# A nanobody against a SUKH-3 immunity protein

The target is a SUKH-3 immunity protein from Planctomycetia, possibly a single domain of it. Its site comprises an N-terminal strand, a long loop and neighboring helices.

Target sequence: MKVIQLPDELAARLKVLGWEGAATIDVTACEKKLQHAYGLKISEVAREFLLLFGGLAISDNNNVTVHLTPAKIRTRERRGHLSWSNKSLYPIGILRDSTVILMNPDGVTFSFWDYLSPFADTPVATLQRFTQSIYPI

Starting nanobody, 116 residues: EVQLQASGGGLVQAGGSLRLSCAASRSLDDFVLMGWYRQAPGKQRELVASILRSGFILYPDSVKGRFAISRDNAENTVYLQMNSLKPEDTAVYYCNTVSYSGRHFWGQGTQVTVSS

Predicted starting complex, target first:
Amino acid sequence: MKVIQLPDELAARLKVLGWEGAATIDVTACEKKLQHAYGLKISEVAREFLLLFGGLAISDNNNVTVHLTPAKIRTRERRGHLSWSNKSLYPIGILRDSTVILMNPDGVTFSFWDYLSPFADTPVATLQRFTQSIYPI
Amino acid sequence: EVQLQASGGGLVQAGGSLRLSCAASRSLDDFVLMGWYRQAPGKQRELVASILRSGFILYPDSVKGRFAISRDNAENTVYLQMNSLKPEDTAVYYCNTVSYSGRHFWGQGTQVTVSS
Repeated sequence: MKVIQLPDELAARLKVLGWEGAATIDVTACEKKLQHAYGLKISEVAREFLLLFGGLAISDNNNVTVHLTPAKIRTRERRGHLSWSNKSLYPIGILRDSTVILMNPDGVTFSFWDYLSPFADTPVATLQRFTQSIYPI
Repeated sequence: EVQLQASGGGLVQAGGSLRLSCAASRSLDDFVLMGWYRQAPGKQRELVASILRSGFILYPDSVKGRFAISRDNAENTVYLQMNSLKPEDTAVYYCNTVSYSGRHFWGQGTQVTVSS
């Protein structure tokens, strides 16, 4: 997880979306907010991902959009109770239907609406899925 | 205010190597990310390499295995080692840093020309 090779097609798609090689959000402020609200601890892989890609709104080929704005994540679960909180998962994106995309310390991602479902095996594969077809989950 | 001075460009034959340097006027620890971009005539500026403060590195596939970014915090300098250069690597190369608030700082470019 020390080096990402970014496929040229993906890099071009991210550039069209306004990506300039770094996040457009204050990742430290987001981290503090989620720690306060939910007791979440960010992994190094999730922090690195968000420092690079945070703030993007990525639409797939079916016009489904994920927002990489973890500070705006509102889970379906209330009162700081998160069914996935003990699995070392960190939110990296949210869909309009409140589905949350979560990343583990190895960069594997999952979706959560009412149960965890595998999403992608790597940060690059996660971004590729965001640009191609987010559903079915 | 941040000043970035890029150097090390030049004319080189295909297959050759160059090392670009970018000296920052402030400690590299002040930035979350440092990187190199390039812009060829008639093309949009594109990312070539970035390195986070943590040491995490990102490359596009177009430079895979040929370019290596590194930094020297004692000298406030970021490097781009470019090997196996191709004519399509011809461009003006810019260094860039990004603050923790998301502001970008850009250096002046240095020309790299790769002849066939």

All structures and binding effects here come from computation, not measurement. Numbering is sequential along each chain and follows no antibody scheme. Each step alters the parent, the best nanobody so far.

## CDR2 and the target's N-terminal strand

Problem 1. With I to L at position 57, is the nanobody a tighter or a looser binder?

Solution. Much tighter, by prediction, and it becomes the parent. This CDR2 residue retains its backbone hydrogen bonds to target K2 and I4 and its contact with V3. Leucine also reaches target M1, which may explain the gain.

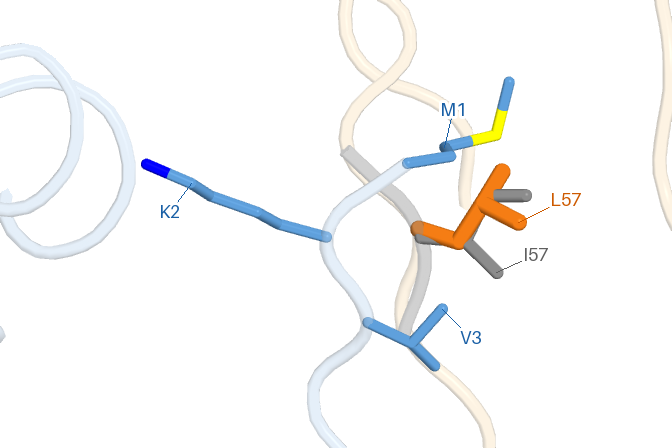
I (gray) to L (orange) at position 57, with target M1, K2 and V3 in blue. Throughout, dashed lines are the polar contacts of just the one model drawn; the text counts only contacts that most of the models share.

Problem 2. Does L to M at position 58 help or harm binding?

Solution. It harms predicted binding greatly, so the parent stays. Both side chains meet target I4, W19 and L52, while binder L33 loses target A22 and binder Y37 gains packing against E20. These contacts explain little; methionine's flexibility may be costly.

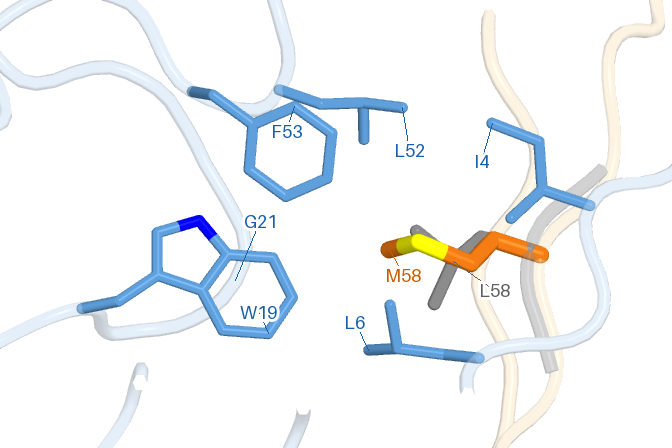
L to M at position 58, with target I4, W19 and L52.

Problem 3. Would you keep or drop F to E at position 56?

Solution. Drop it; expected binding suffers badly. Phenylalanine rests against target K2, I4, E48 and L52, whereas the variant cannot be placed reliably. Glutamate probably sacrifices nonpolar packing and repels target E48.

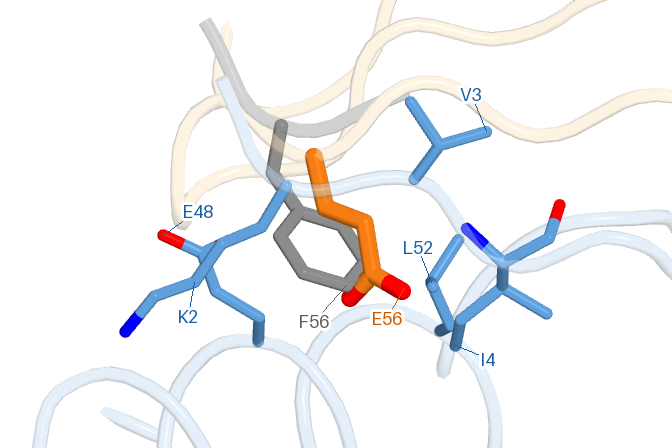
F to E at position 56, overlaid on the parent's pose, with target I4, E48 and L52.

Problem 4. What happens to affinity with L to D at position 52?

Solution. Predicted affinity falls sharply, and leucine stays. It contacts the target's helical E48, L51 and L52; with aspartate, no dependable pose emerges. A carboxylate likely fits poorly beside two leucines and another acid.

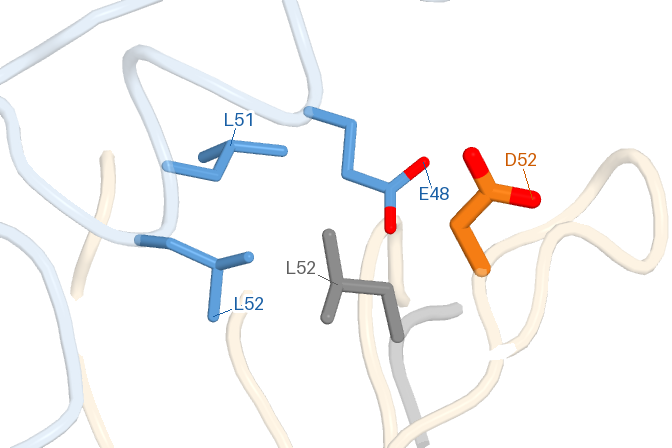
L to D at position 52, with target E48, L51 and L52.

Problem 5. Is binding tighter or looser with L to S at position 58 and Y to F at position 100?

Solution. Far looser in the model, so neither is kept. Parent L58 lies against target I4, W19 and L52, while Y100 in CDR3 only grazes target D26 and T28. The variant's placement is uncertain. Losing leucine's nonpolar bulk is a plausible cause, but neither replacement is tested alone.

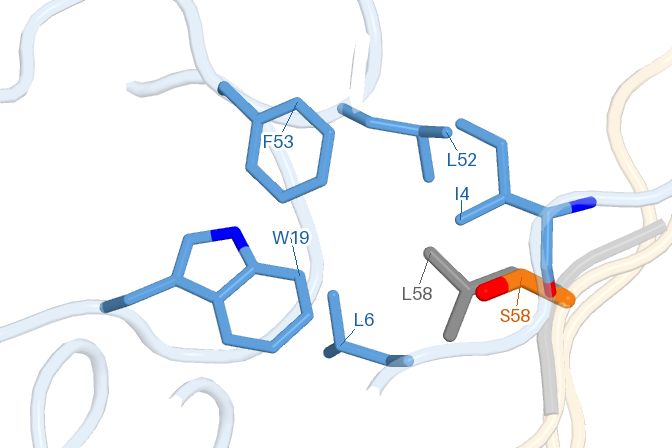
L to S at position 58, overlaid on the parent's pose, with target I4, W19 and L52.

## CDR3 and the target's long loop

Problem 6. Does G to S at position 102 help or harm?

Solution. It helps predicted binding, giving a new parent. Glycine merely brushes target A23. Serine hydrogen-bonds to the backbone of target A23 and I25 and touches T24, suggesting that a small hydroxyl group suits this loop's available backbone.

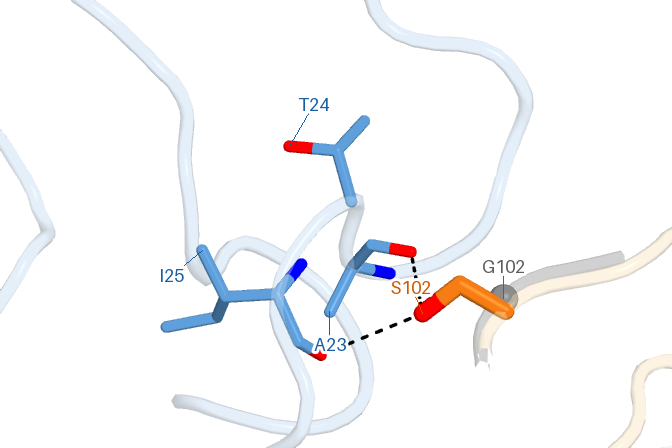
G to S at position 102, with target A23, T24 and I25.

Problem 7. Would you keep or drop L to N at position 58 with S to E at position 102?

Solution. Drop the pair; computed binding suffers severely, and no trustworthy pose appears. Asparagine brings polarity where leucine meets target I4, W19 and L52. Glutamate's side chain cannot donate hydrogen bonds as serine's can near target A23 and I25. Either or both could be responsible.

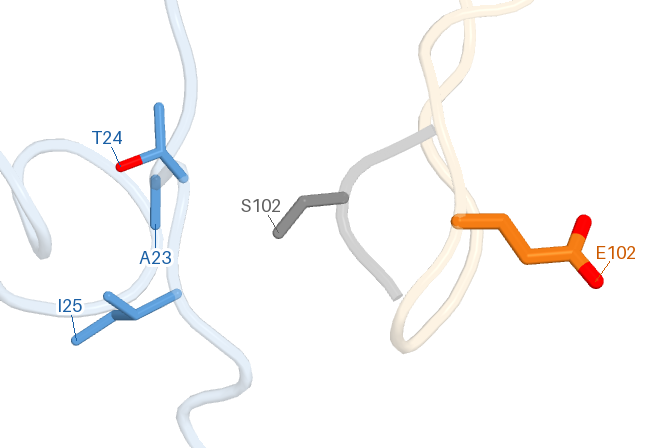
S to E at position 102, overlaid on the parent's pose, with target A23, T24 and I25.

Problem 8. How does affinity respond to V to M at position 32 plus V to I at position 98?

Solution. Modelled affinity falls steeply, so both valines stay. Position 32 in CDR1 still meets target L51, and position 98 in CDR3 still meets target A22. However, binder S102 loses its hydrogen bond to target A23 and its contact with T24. Extra bulk at either position may displace CDR3.

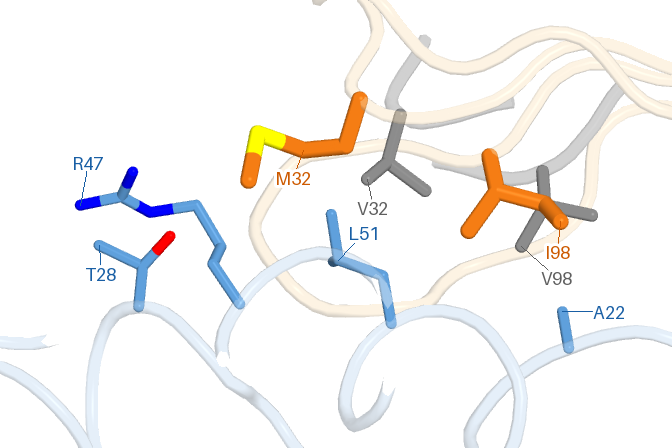
V to M at position 32 and V to I at position 98, with target A22 and L51.

## The nonpolar contacts of CDR2 and CDR1

Problem 9. Does L to I at position 58 make a tighter or a looser binder?

Solution. A much looser one is predicted, and the parent stands. Isoleucine retains target I4 and L52 but trades W19 for L6. Binder R45, L52 and S102 also lose interactions with target K15, L51 and A23, respectively. Branching nearer the backbone may change how the nanobody sits.

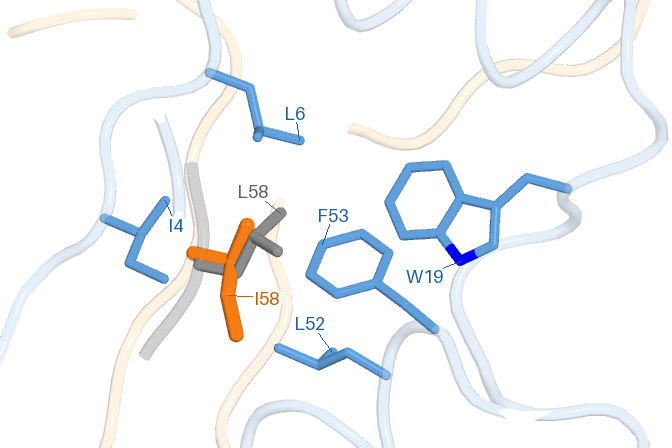
L to I at position 58, with target I4, L6, W19 and L52.

Problem 10. Do L to I at position 33 and F to L at position 56 together help or harm?

Solution. They help expected binding, and both enter the parent. Position 33 in CDR1 keeps target A22. Position 56 keeps target K2, I4 and E48, exchanging L52 for V3. Binder S54 gains packing against target E48, although binder L52 loses target L51 and binder D61 approaches the like-charged target D8. Fit along the strand may improve, but neither replacement can be credited alone.

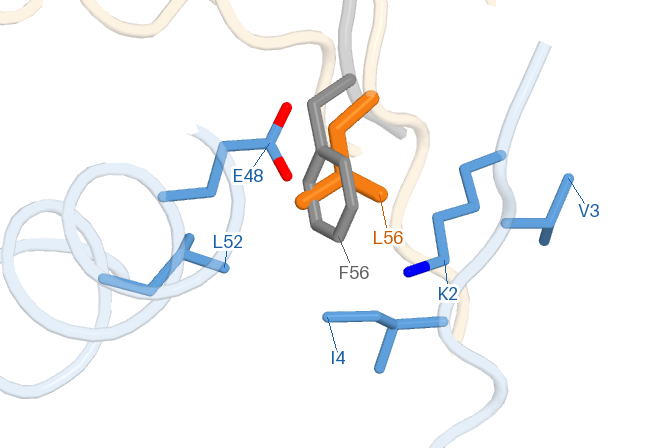
F to L at position 56, with target K2, V3, I4 and E48.

Problem 11. Would you keep or drop L to F at position 57?

Solution. Either way; predicted binding hardly shifts, and the parent retains leucine. Both residues touch target M1 and V3 and form backbone hydrogen bonds with K2 and I4, so the ring apparently adds nothing.

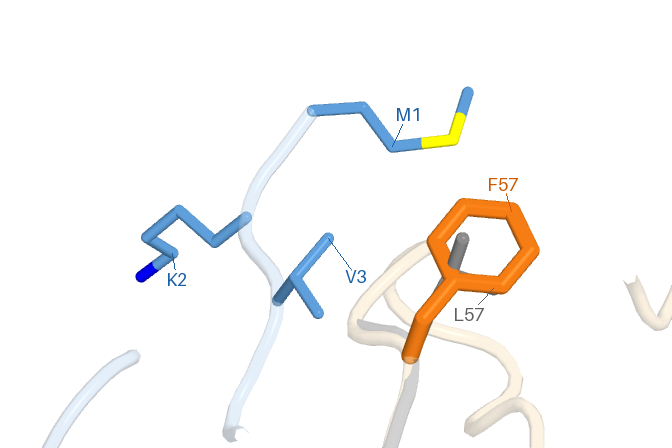
L to F at position 57, with target M1, K2 and V3.

Problem 12. What happens to affinity with L to F at position 58?

Solution. Computed affinity falls, so leucine remains. Phenylalanine keeps target I4, L6, W19 and L52 and adds F53. Despite further new contacts elsewhere, binder L47 loses target W19, and binder S102 loses its bond to target A23. Accommodating the ring may disturb the surrounding fit.

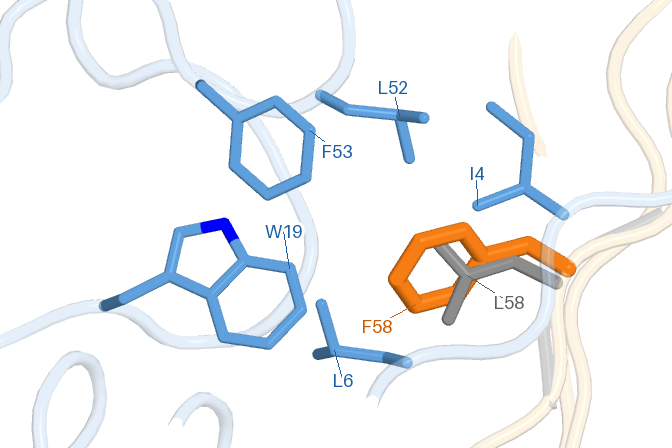
L to F at position 58, with target I4, L6, W19, L52 and F53.

## The CDR3 edge of the interface

Problem 13. Is binding tighter or looser with S to Y at position 101?

Solution. Neither; predicted affinity roughly matches the parent, which stays. Both residues only skim target D26, so tyrosine seems to find no useful surface.

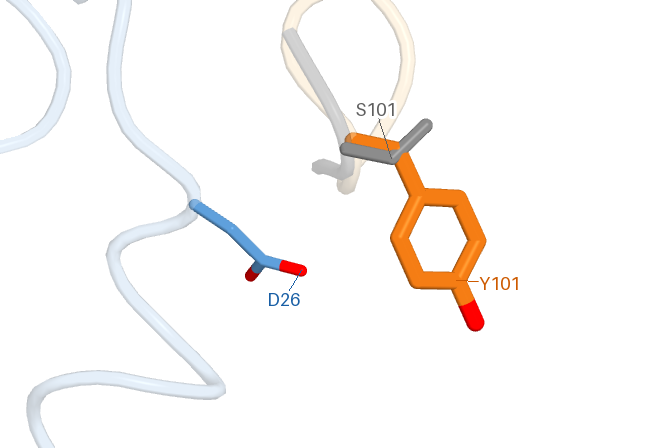
S to Y at position 101, with target D26.

Problem 14. Does L to G at position 52 with S to R at position 101 help or harm?

Solution. It harms modelled binding greatly, and both are dropped. Leucine's packing against target E48 and L52 dwindles to a faint touch on E48, while position 101 gains a backbone hydrogen bond to target T28. CDR1 gains contacts on the target helix, and binder I33, Y37 and Q44 lose interactions with target A22, E20 and K15. Removing leucine may let the nanobody shift, though arginine could contribute.

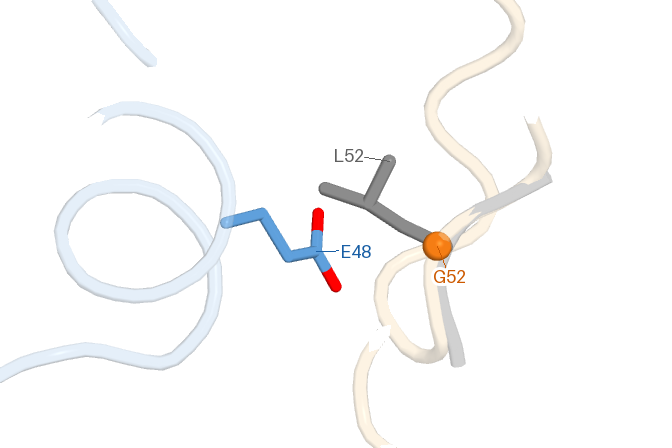
L to G at position 52, with the parent overlaid on the new pose beside target E48.

Problem 15. What does S to D at position 101 do to affinity?

Solution. Predicted affinity holds about steady, and serine stays. Its glancing contact with target D26 gives way to no lasting contact, suggesting this side chain contributes little.

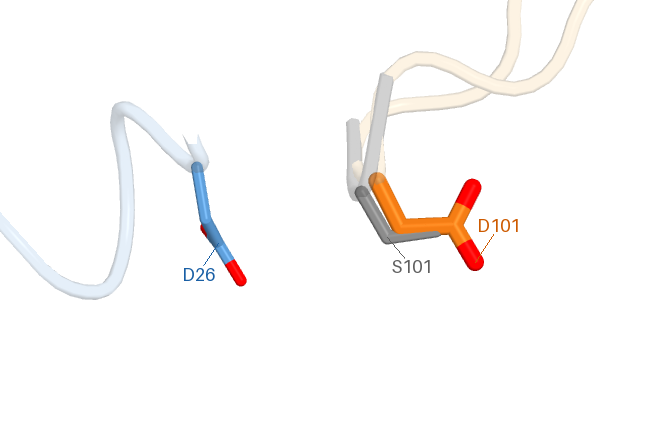
S to D at position 101, with target D26.

## The whole interface

The best design carries I33, L56, L57 and S102. It has a confidently modelled interface and is predicted to bind far better than the start.

Final sequence: EVQLQASGGGLVQAGGSLRLSCAASRSLDDFVIMGWYRQAPGKQRELVASILRSGLLLYPDSVKGRFAISRDNAENTVYLQMNSLKPEDTAVYYCNTVSYSSRHFWGQGTQVTVSS

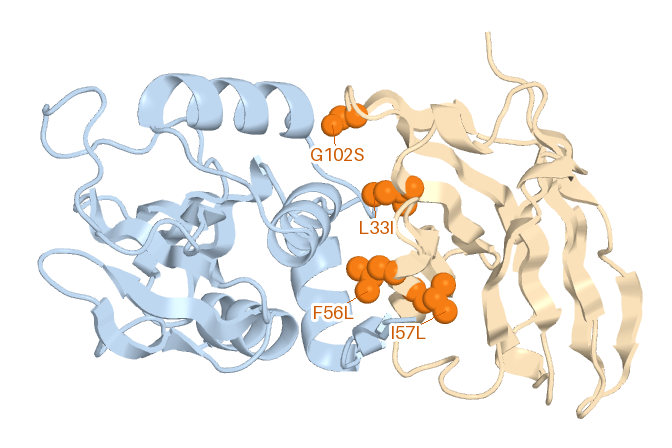
The final complex, with the target pale blue, the binder pale orange and side chains that differ from the start as orange spheres.

The predictions favor a binder whose backbone at positions 57, 59 and 61 pairs with the target's N-terminal strand, supported by nonpolar CDR2 side chains. They prefer leucine at 58, even over other nonpolar residues, along with leucine at 52 and leucine or phenylalanine at 57. Leucine at 56 is favored in combination with isoleucine at 33. In CDR3, serine at 102 suits the target loop's backbone, while position 101 tolerates tyrosine or aspartate without benefit.

They argue against acidic residues at 52 or 56. On the less direct evidence of paired replacements, they also discourage polar residues at 58, glycine at 52, glutamate at 102, and enlarging positions 32 and 98 together.